Antibody Fv design against a bacterial DUF493 protein

The target is a bacterial protein containing a DUF493 domain. The site spans two helices and the neighbouring loops and strand, where leucine and methionine side chains lie beside acidic ones.

Target sequence: MYQNKRTKDFYSRFLENLKFSQSWPGPYMFKFILKGNDIQTNRLKLLFLDMNPVFSIKKSSNNRFLSLSIKVTMNSPEEVITIYKQVSKFKGVITL

Starting Fv: VH: EVQLVESGGGLVQPGGSLRLSCAASGFTISGRSMNWVRQAPGKGLEWVGQIRRQTTDATTHYAESVKGRFTISRDDSKNSLYLQMNSLKTEDTAVYYCARVPLFSPFLLDYWGQGTTVTVSS VL: DIVMTQTPLSLSVTPGQPASISCKSSQSVEDSDGFTFLNWVLQKPGQSPQRLIYEVSNRSSGVPDRFSGSGSGTDFTLKISRVEAEDVGVYYCMQVLQGYTFGQGTKLEIK

Structure prediction before any mutation:
């Protein structure tokens, strides 16, 4: 619920970049990094299930990190931003 | 201010037809799966059907009790959801709600309209 | 078809006391990836239904932490740790694995 000016400026610039990077609706890949044995992978996958997602999981060589890639067709760049804002509330998830 | 406003309910004889509308405001329905849920007088909630997001081919799914008689459609340019009800039965008497699937919680119906009443009676 | 059975169908509680509602499904509501498609919905008197809990135990936005959900397989529970007057209404469990199916509802009243 709390936001500062720097966070709002970041998302505004991010939205502009998304608008120029591709057409919408269009394919988009979310990529998340989970540290150590923090297992929120299923929780994140759950949130995308209505979007006909394609999942890909990779583990680091020492299993310290897990990379979850989620390909979905997104209706708009604003929807991408909304998802990033919601994921930012998850503990132990790094957004790439 | 997310709002869903259903309309088109009324009194109809068995075998008749009605078309319900659901107008959305405060968000765009494009990119959302949308549902119809009904509640018979004094009874619990019953799911009627769903239309999936446009980007998942807008496929429709129905409860067995209405399959073949009801059709869900959407018009994303008018930000509206529709329920065409044919071959109506007295069992179809209910308040009909439209309900939204949130962008990021596909199992939840996060906003519901106020409902529109359909009465099927001789 | 997955049948959802709630008990009790009616519950009368003194304010400040706990409440517990059981929901059983006729078959597992878990998918092959381990997701459990079980939600709870509240309908307050004279109002449309509103979101409460999704995927067994996750509180929807704006839901007080006195509400908690638990369970697995076919057996699920909604608990209210301290019932308040605003909690009056009918509570429905629902599965969303195969279409959507609601339980019969549990009417919560204040004594």
């Amino acid at each position: 619920m709390y936001q500062n000016k720097r966070t709002k400026d970041f998302y505004s610039r991010f939205l502009e970049n998304l608008k120029f990077s591709q057409s919408w609706p269009g394919p988009y890949m979310f990529k998340f990094i989970l540290k150590g044995n923090d297992i929120q992978t299923n929780r994140l996958k759950l949130l995308f299930l209505d979007m006909n997602p394609v999942f890909s999981i990779k583990k680091s060589s020492n299993n310290r990190f897990l990379s979850l890639s989620i390909k979905v067709t997104m209706n708009s760049p604003e929807e991408v931003i909304t998802i990033y804002k919601q994921v930012s509330k998850f503990k132990g998830v790094i957004t790439l | 201010e997310v709002q869903l406003v259903e309309s088109g309910g009324g009194l109809v004889q068995p075998g008749g037809s009605l078309r319900l509308s659901c107008a959305a405001s405060g968000f765009t329905i494009s990119g959302r799966s949308m549902n119809w849920v009904r509640q018979a007088p004094g009874k619990g909630l019953e799911w009627v059907g769903q239309i999936r997001r446009q980007t998942t081919d807008a496929t429709t799914h129905y409860a067995e009790s209405v399959k073949g008689r009801f059709t869900i459609s959407r018009d994303d340019s008018k930000n509206s959801l529709y329920l065409q009800m044919n071959s109506l039965k007295t069992e179809d008497t209910a308040v009909y709600y439209c309900a939204r699937v949130p962008l990021f919680s596909p199992f939840l119906l996060d906003y519901w309209g106020q409902g529109t009443t359909v009465t099927v009676s001789s | 078809d997955i049948v959802m059975t709630q008990t009790p169908l009616s519950l009368s509680v003194t304010p400040g006391q706990p409440a517990s509602i059981s929901c059983k499904s006729s078959q597992s509501v878990e998918d092959s990836d381990g997701f459990t498609f079980l939600n709870w919905v509240l309908q307050k008197p004279g109002q449309s239904p509103q979101r409460l809990i999704y995927e067994v135990s996750n509180r929807s936005s704006g839901v007080p932490d006195r509400f908690s959900g638990s369970g697995s397989g076919t057996d699920f529970t909604l608990k209210i740790s301290r019932v308040e007057a605003e909690d009056v209404g009918v509570y429905y469990c629902m599965q969303v694995l195969q279409g959507y199916t609601f339980g019969q509802g549990t009417k919560l009243e204040i004594k």

All structures and binding outcomes here come from prediction, and none has been measured. Binder residues are marked VH or VL, and residues without a chain label belong to the target. Numbering runs sequentially along each chain. Each variant is made from and compared with the parent sequence, the best design up to that point.

In the starting model, VH L103, VH F104, VH P106 and VH F107 in CDR-H3 cover a largely hydrophobic surface together with VL F35 and VL F37. In CDR-H2, VH R52 forms a salt bridge with target D50, and VH R53 forms one with target E79.

VH T55A + VH L103S is predicted to bind more weakly than the parent sequence. Before the edits, VH T55 rests against target P25 and T73, and VH L103 against target M51, E79 and T82. The variant has no reliable bound structure, so its contacts are unknown. Both side chains shrink, which suggests lost packing, but the cost cannot be divided between them.

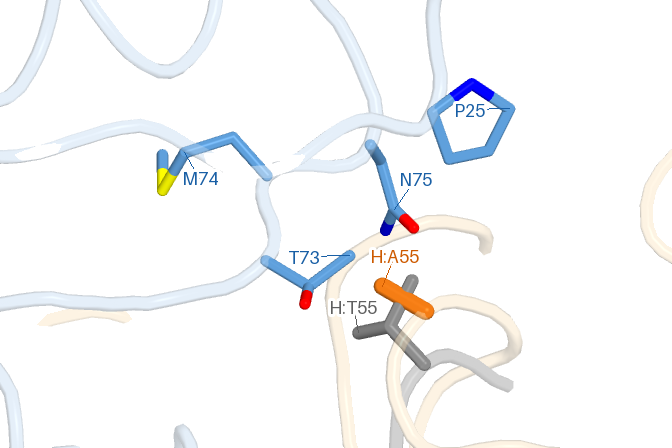
VH T55A beside target P25, T73 and N75, with the old side chain in gray, the new one in orange and target residues in blue. Each close-up shows one of several predicted models, with close polar atoms joined by dashes; the discussion ignores those that don't recur across predictions.

VH F104S + VL E55Y comes out far behind in the prediction. The VH F104 ring sits among target L47, F48, I83, Q86 and V87, while VL E55 in CDR-L2 touches target L46. The edited Fv cannot be placed with confidence. Serine would leave a largely hydrophobic patch uncovered, although the bulkier tyrosine could also contribute.

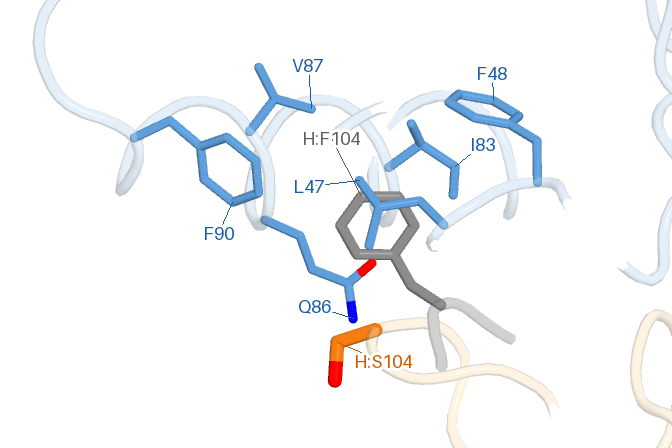
VH F104S among target L47, F48, I83, Q86 and V87.

With VL F35R + VL Y54F, the modelled interaction gets much weaker. VL F35 in CDR-L1 lies across target N42, K45, L46 and L49, whereas the framework residue VL Y54 makes no consistent contact. No dependable complex emerges. Arginine would bring positive charge close to a lysine and leucines, a plausible mismatch, but an indirect effect of the framework edit remains possible.

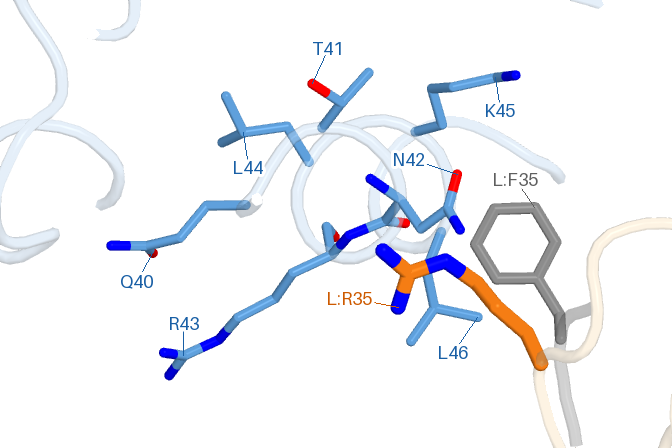
VL F35R, overlaid on the parent sequence's pose, near target N42, R43, K45 and L46.

VH S33T + VL F35I scores about level with the parent sequence and is not kept. In CDR-H1, threonine retains a hydroxyl and the hydrogen bond to target D50. VL I35 still meets target N42 and L46 but no longer reaches K45 or L49, and VH R52 gains a hydrogen bond to the D50 backbone. One position stays polar and the other hydrophobic, which may be why the pair is tolerated.

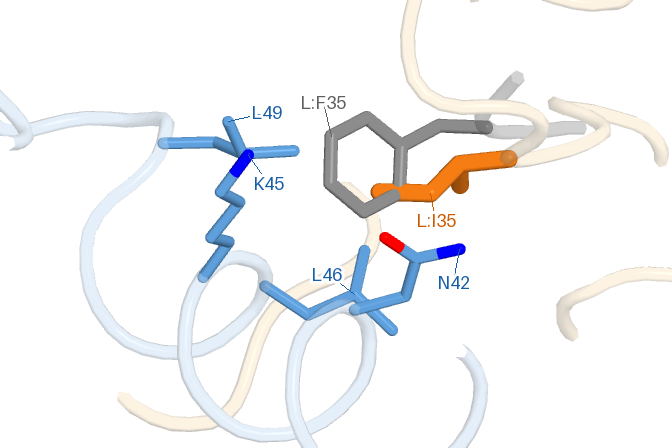
VL F35I beside target N42, K45, L46 and L49.

VH R53S + VL D33H is expected to be a much weaker binder. VH R53 lies against target M51 while pairing its charge with E79, and VL D33 in CDR-L1 only grazes target N42. The variant's placement is uncertain. Serine has neither arginine's reach nor its charge, a plausible cause, though neither edit is tested alone.

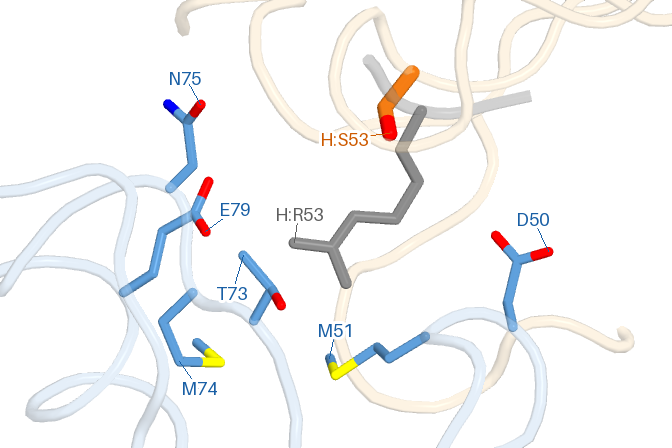
VH R53S, overlaid on the parent sequence's pose, near target M51 and E79.

VH R53Y + VH T56R scores far below the parent sequence. Tyrosine offers bulk but cannot replace the salt bridge from VH R53 to target E79. VH T56 sits against target M51 and N52, where a long arginine may not fit. Either change could explain the drop, and there is no trustworthy bound model to distinguish them.

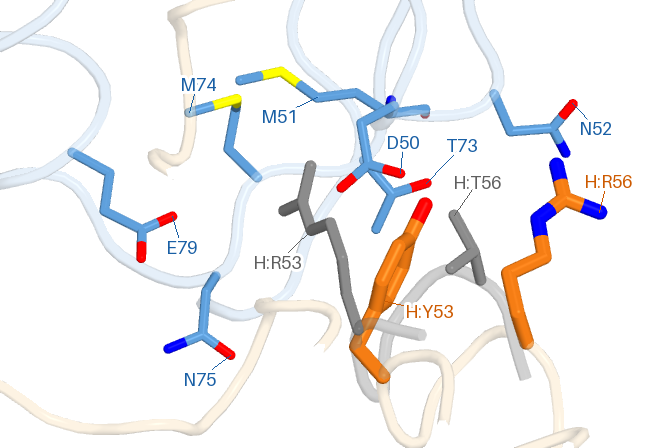
VH R53Y + VH T56R, overlaid on the parent sequence's pose, near target M51, N52 and E79.

VH R52H + VH F104Y comes out behind in the prediction. Histidine is shorter than arginine and mostly neutral, so the salt bridge to target D50 is probably lost. Tyrosine keeps the ring of VH F104 but adds a hydroxyl near the nonpolar L47, F48 and I83. Without a settled pose for the variant, both explanations remain inferences.

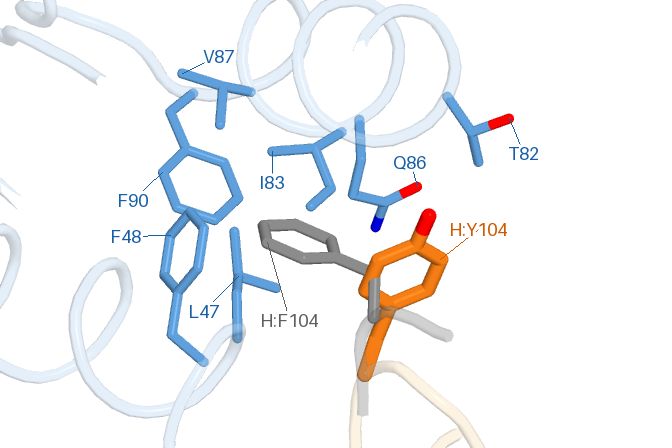
VH F104Y among target L47, F48, I83, Q86 and V87.

VH T55S + VH T56A is predicted to bind more tightly and becomes the parent sequence. VH S55 gives up target P25, stays against T73 and adds a hydrogen bond to N75. VH A56 keeps target M51 and lets go of N52. Elsewhere, VH R52 now presses against target D50, VH F104 reaches M74, and VL D33 gains a backbone hydrogen bond with N42. VH L103 loses target E79, and VL F35 loses target K45 and L49. The smaller CDR-H2 side chains may let the whole Fv settle differently.

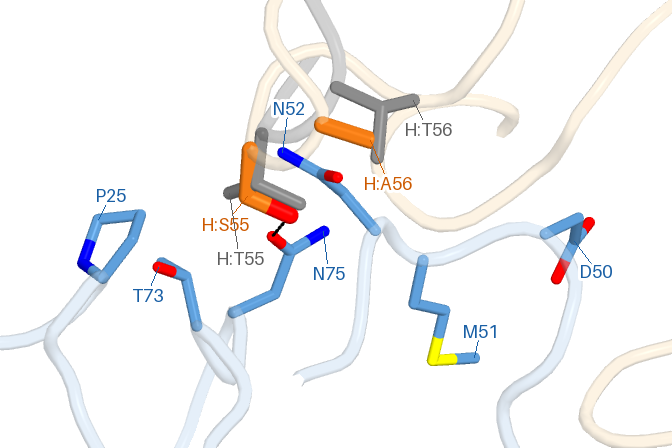
VH T55S + VH T56A beside target P25, M51, N52, T73 and N75.

With VH F107R + VL E30V, the modelled interaction gets stronger, and both edits are carried forward. VH F107 covers target L46 and L49; the arginine leaves L46, stays on L49 and forms a salt bridge with D50. VH R52 also regains its bridge to D50, while VH S33 loses its hydrogen bond there and VH F104 leaves M51 and M74. Arginine seems suited to this border, offering a hydrocarbon stem to the leucine and a charge to the aspartate. Neither residue at VL position 30 touches the target consistently, though an indirect contribution is possible.

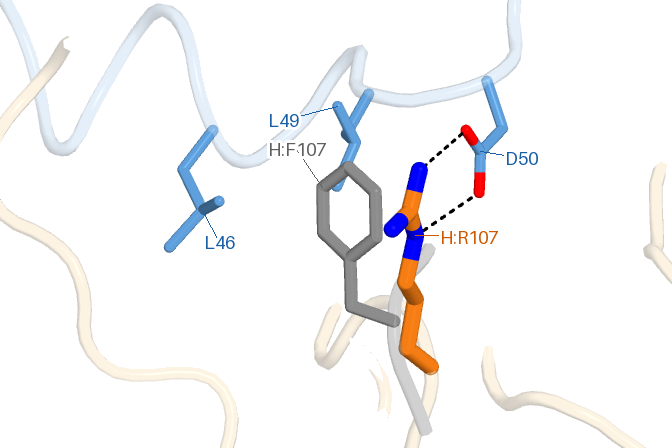
VH F107R beside target L46, L49 and D50.

VH P106L + VH R107Q scores far below the new parent sequence. There, VH P106 rests on target L46 and L49, and VH R107 spans L49 and D50. The variant yields no convincing complex. Neutral glutamine cannot keep the salt bridge, and replacing proline may also reshape CDR-H3.

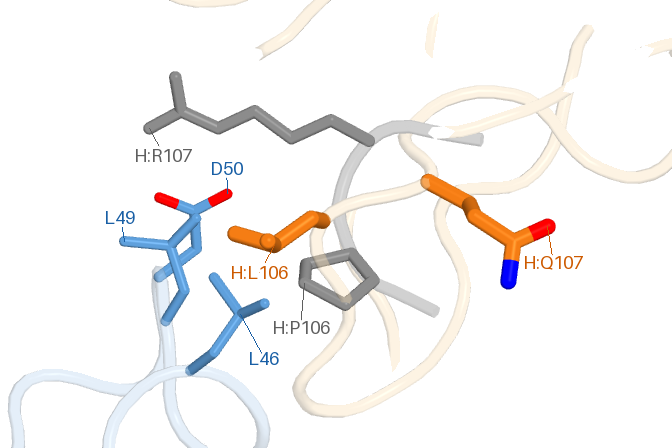
VH P106L + VH R107Q, overlaid on the parent sequence's pose, near target L46, L49 and D50.

VH R53D + VH F104N is predicted to bind far more weakly. VH R53 still meets target M51 and E79, so aspartate would turn a charge attraction into repulsion. VH F104, now against target Q86, trades its ring for a small polar amide. Either edit could be costly, and the new contacts cannot be resolved.

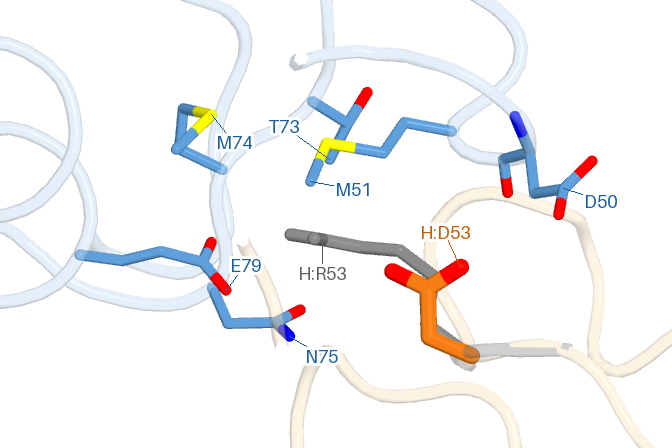
VH R53D, overlaid on the parent sequence's pose, near target D50, M51 and E79.

VH G31K + VH L103I comes out far behind in the prediction. VH G31 in CDR-H1 just brushes target N75 and E79, and VH L103 leans on T82. The variant has no well-defined pose, and the old contacts do not explain so large a loss. Lysine may lack room where glycine fits, or the branching of isoleucine may disturb CDR-H3.

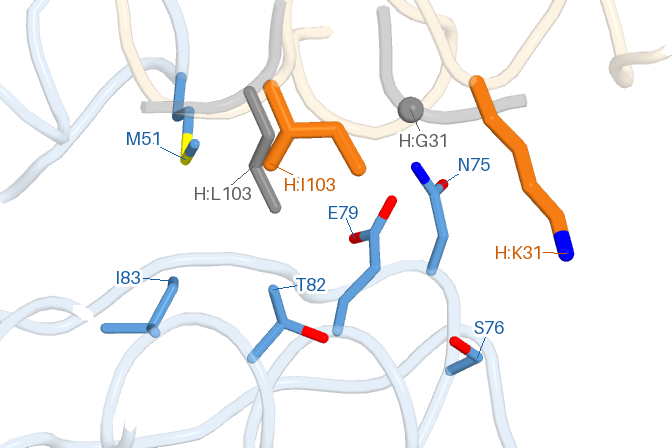
VH G31K + VH L103I near target M51, N75, E79 and T82.

VH A56R + VL D33T is expected to be a far weaker binder. VH A56 sits against target M51, while VL D33 touches N42 and shares a backbone hydrogen bond with it. Where the edited Fv would sit is unclear. Arginine at VH position 56 again accompanies a large drop, consistent with limited space, but each time a second edit could share the blame.

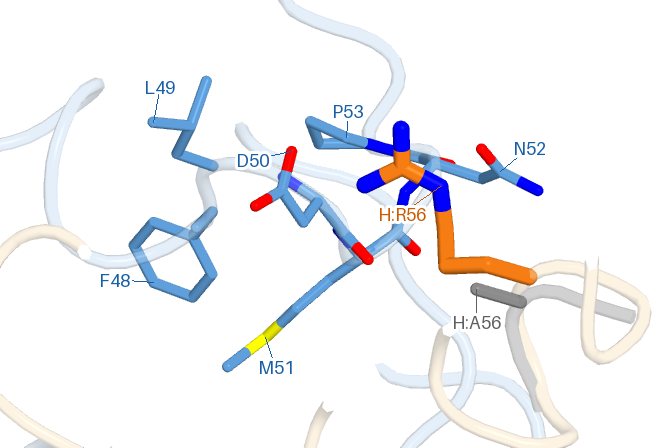
VH A56R, overlaid on the parent sequence's pose, near target D50, M51 and N52.

VH A56S + VL G99L scores below the parent sequence. Serine exchanges alanine's contact with target M51 for a hydrogen bond to the D50 backbone. VL position 99, in CDR-L3, has no lasting contact before or after. The new bond may not repay the lost nonpolar packing, or leucine may strain a loop that needs glycine.

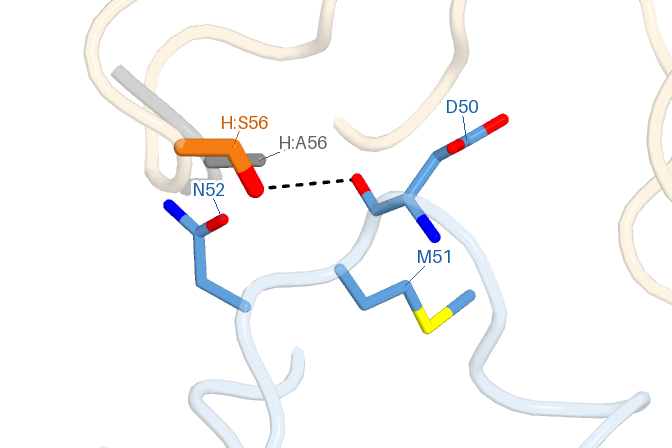
VH A56S beside target D50, M51 and N52.

VH S55T + VH V101H comes out ahead in the prediction and becomes the parent sequence. VH S55 touches target T73 and hydrogen bonds to its backbone; the restored threonine drops that bond and fits against P25, T73 and N75. In CDR-H3, VH H101 grazes target D50, where valine makes no regular contact, and VH F104 picks up M51 and E79. Broader packing may explain the gain, although the edits are not separated. The result also cautions against crediting serine for the earlier gain from VH T55S + VH T56A.

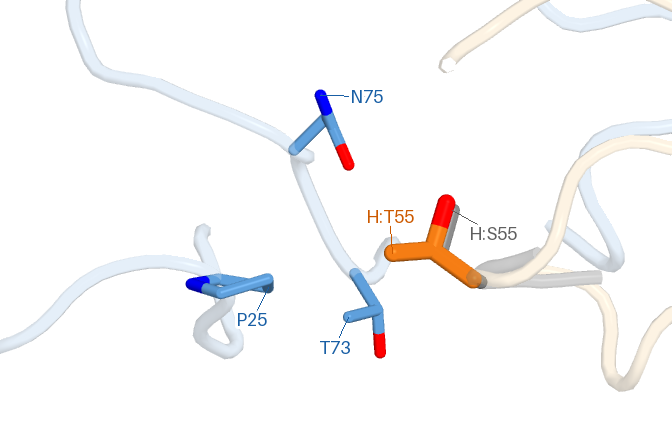
VH S55T beside target P25, T73 and N75.

With VH G31D + VH R52K, the modelled interaction gets much weaker. Where glycine only skims target E79, VH D31 touches and hydrogen bonds to N75 but brings its negative charge close to E79. VH K52 keeps the salt bridge to D50 without arginine's packing. Elsewhere, VH T55 and VH D57 gain hydrogen bonds to the T73 backbone and N52 respectively, and VH L103 reaches M51, while VH T55 loses P25 and VH F104 loses E79. Repulsion and lost packing may outweigh the added bonds.

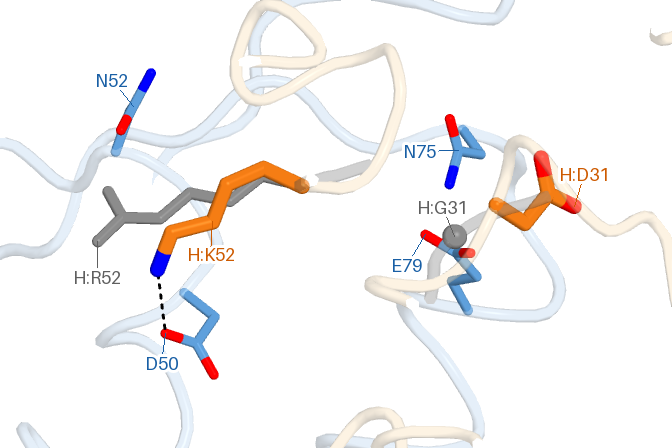
VH G31D + VH R52K near target D50, N52, N75 and E79.

VH G31D + VH P106A is predicted to bind far more weakly. VH D31 lies against target N75 in place of glycine's light touch on E79. VH A106 grazes L46, whereas the proline has no stable contact in this parent sequence, and VL D33 loses its backbone hydrogen bond with N42. These small shifts hardly explain the drop. Variants with either charge at VH position 31 fall behind, as do both lacking the proline, so glycine and proline may matter for loop shape.

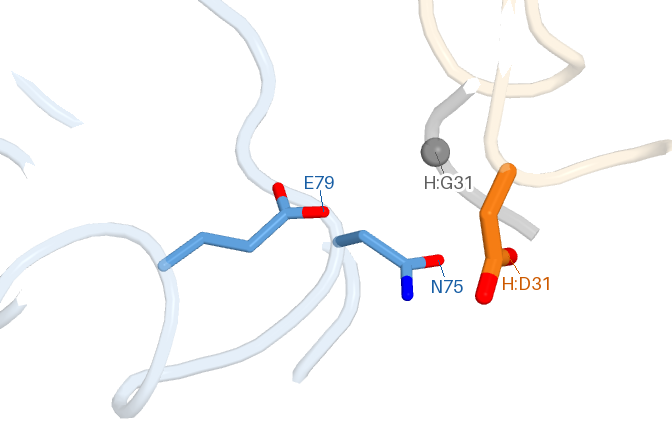
VH G31D beside target N75 and E79.

The best design overall is the parent sequence produced by VH S55T + VH V101H. It differs from the start by VH T56A + VH V101H + VH F107R + VL E30V, with VH position 55 back at threonine. It is predicted to bind far more tightly than the starting Fv, with moderate confidence in the modelled interface.

Final Fv: VH: EVQLVESGGGLVQPGGSLRLSCAASGFTISGRSMNWVRQAPGKGLEWVGQIRRQTADATTHYAESVKGRFTISRDDSKNSLYLQMNSLKTEDTAVYYCARHPLFSPRLLDYWGQGTTVTVSS VL: DIVMTQTPLSLSVTPGQPASISCKSSQSVVDSDGFTFLNWVLQKPGQSPQRLIYEVSNRSSGVPDRFSGSGSGTDFTLKISRVEAEDVGVYYCMQVLQGYTFGQGTKLEIK

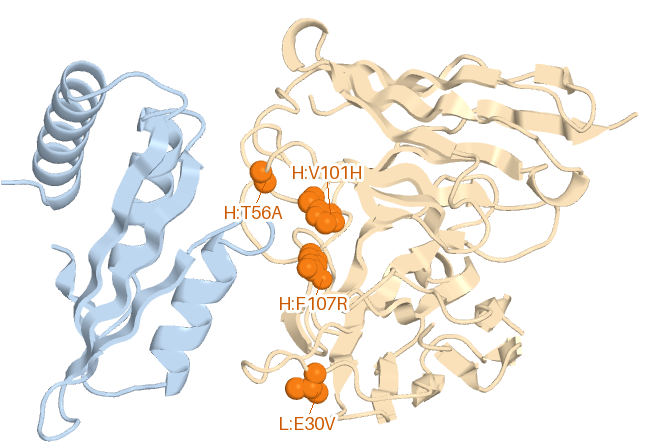
The whole final complex, with the target in pale blue, the Fv in pale orange and the side chains that differ from the start as orange spheres.

The predictions favor a binder that meets the target's acidic residues with arginines and covers the hydrophobic surface beside them. VH R52 and VH R107 pair with D50, and VH R53 pairs with E79; VH R107 also lies on L49, and VH R53 on M51. The preferred nonpolar cover comes from VH F104, against M51, M74, E79, T82 and I83, and from VL F35 and VL F37 around L46, with isoleucine apparently tolerated at VL position 35. At the edges, the models favor compact residues: VH T55 against P25, T73 and N75, VH A56 against M51, VH S105 bonded to the L46 backbone, and VL D33 meeting N42 and pairing with K45.

Because the edits come in pairs, what to avoid is less certain for any single position. The predictions disfavor replacing those arginines, making VH F104 more polar, putting positive charge at VL position 35 or a long side chain at VH position 56, and giving up VH G31, VH L103 or VH P106. An added hydrogen bond is no assurance of tighter predicted binding when it costs packing or brings like charges together.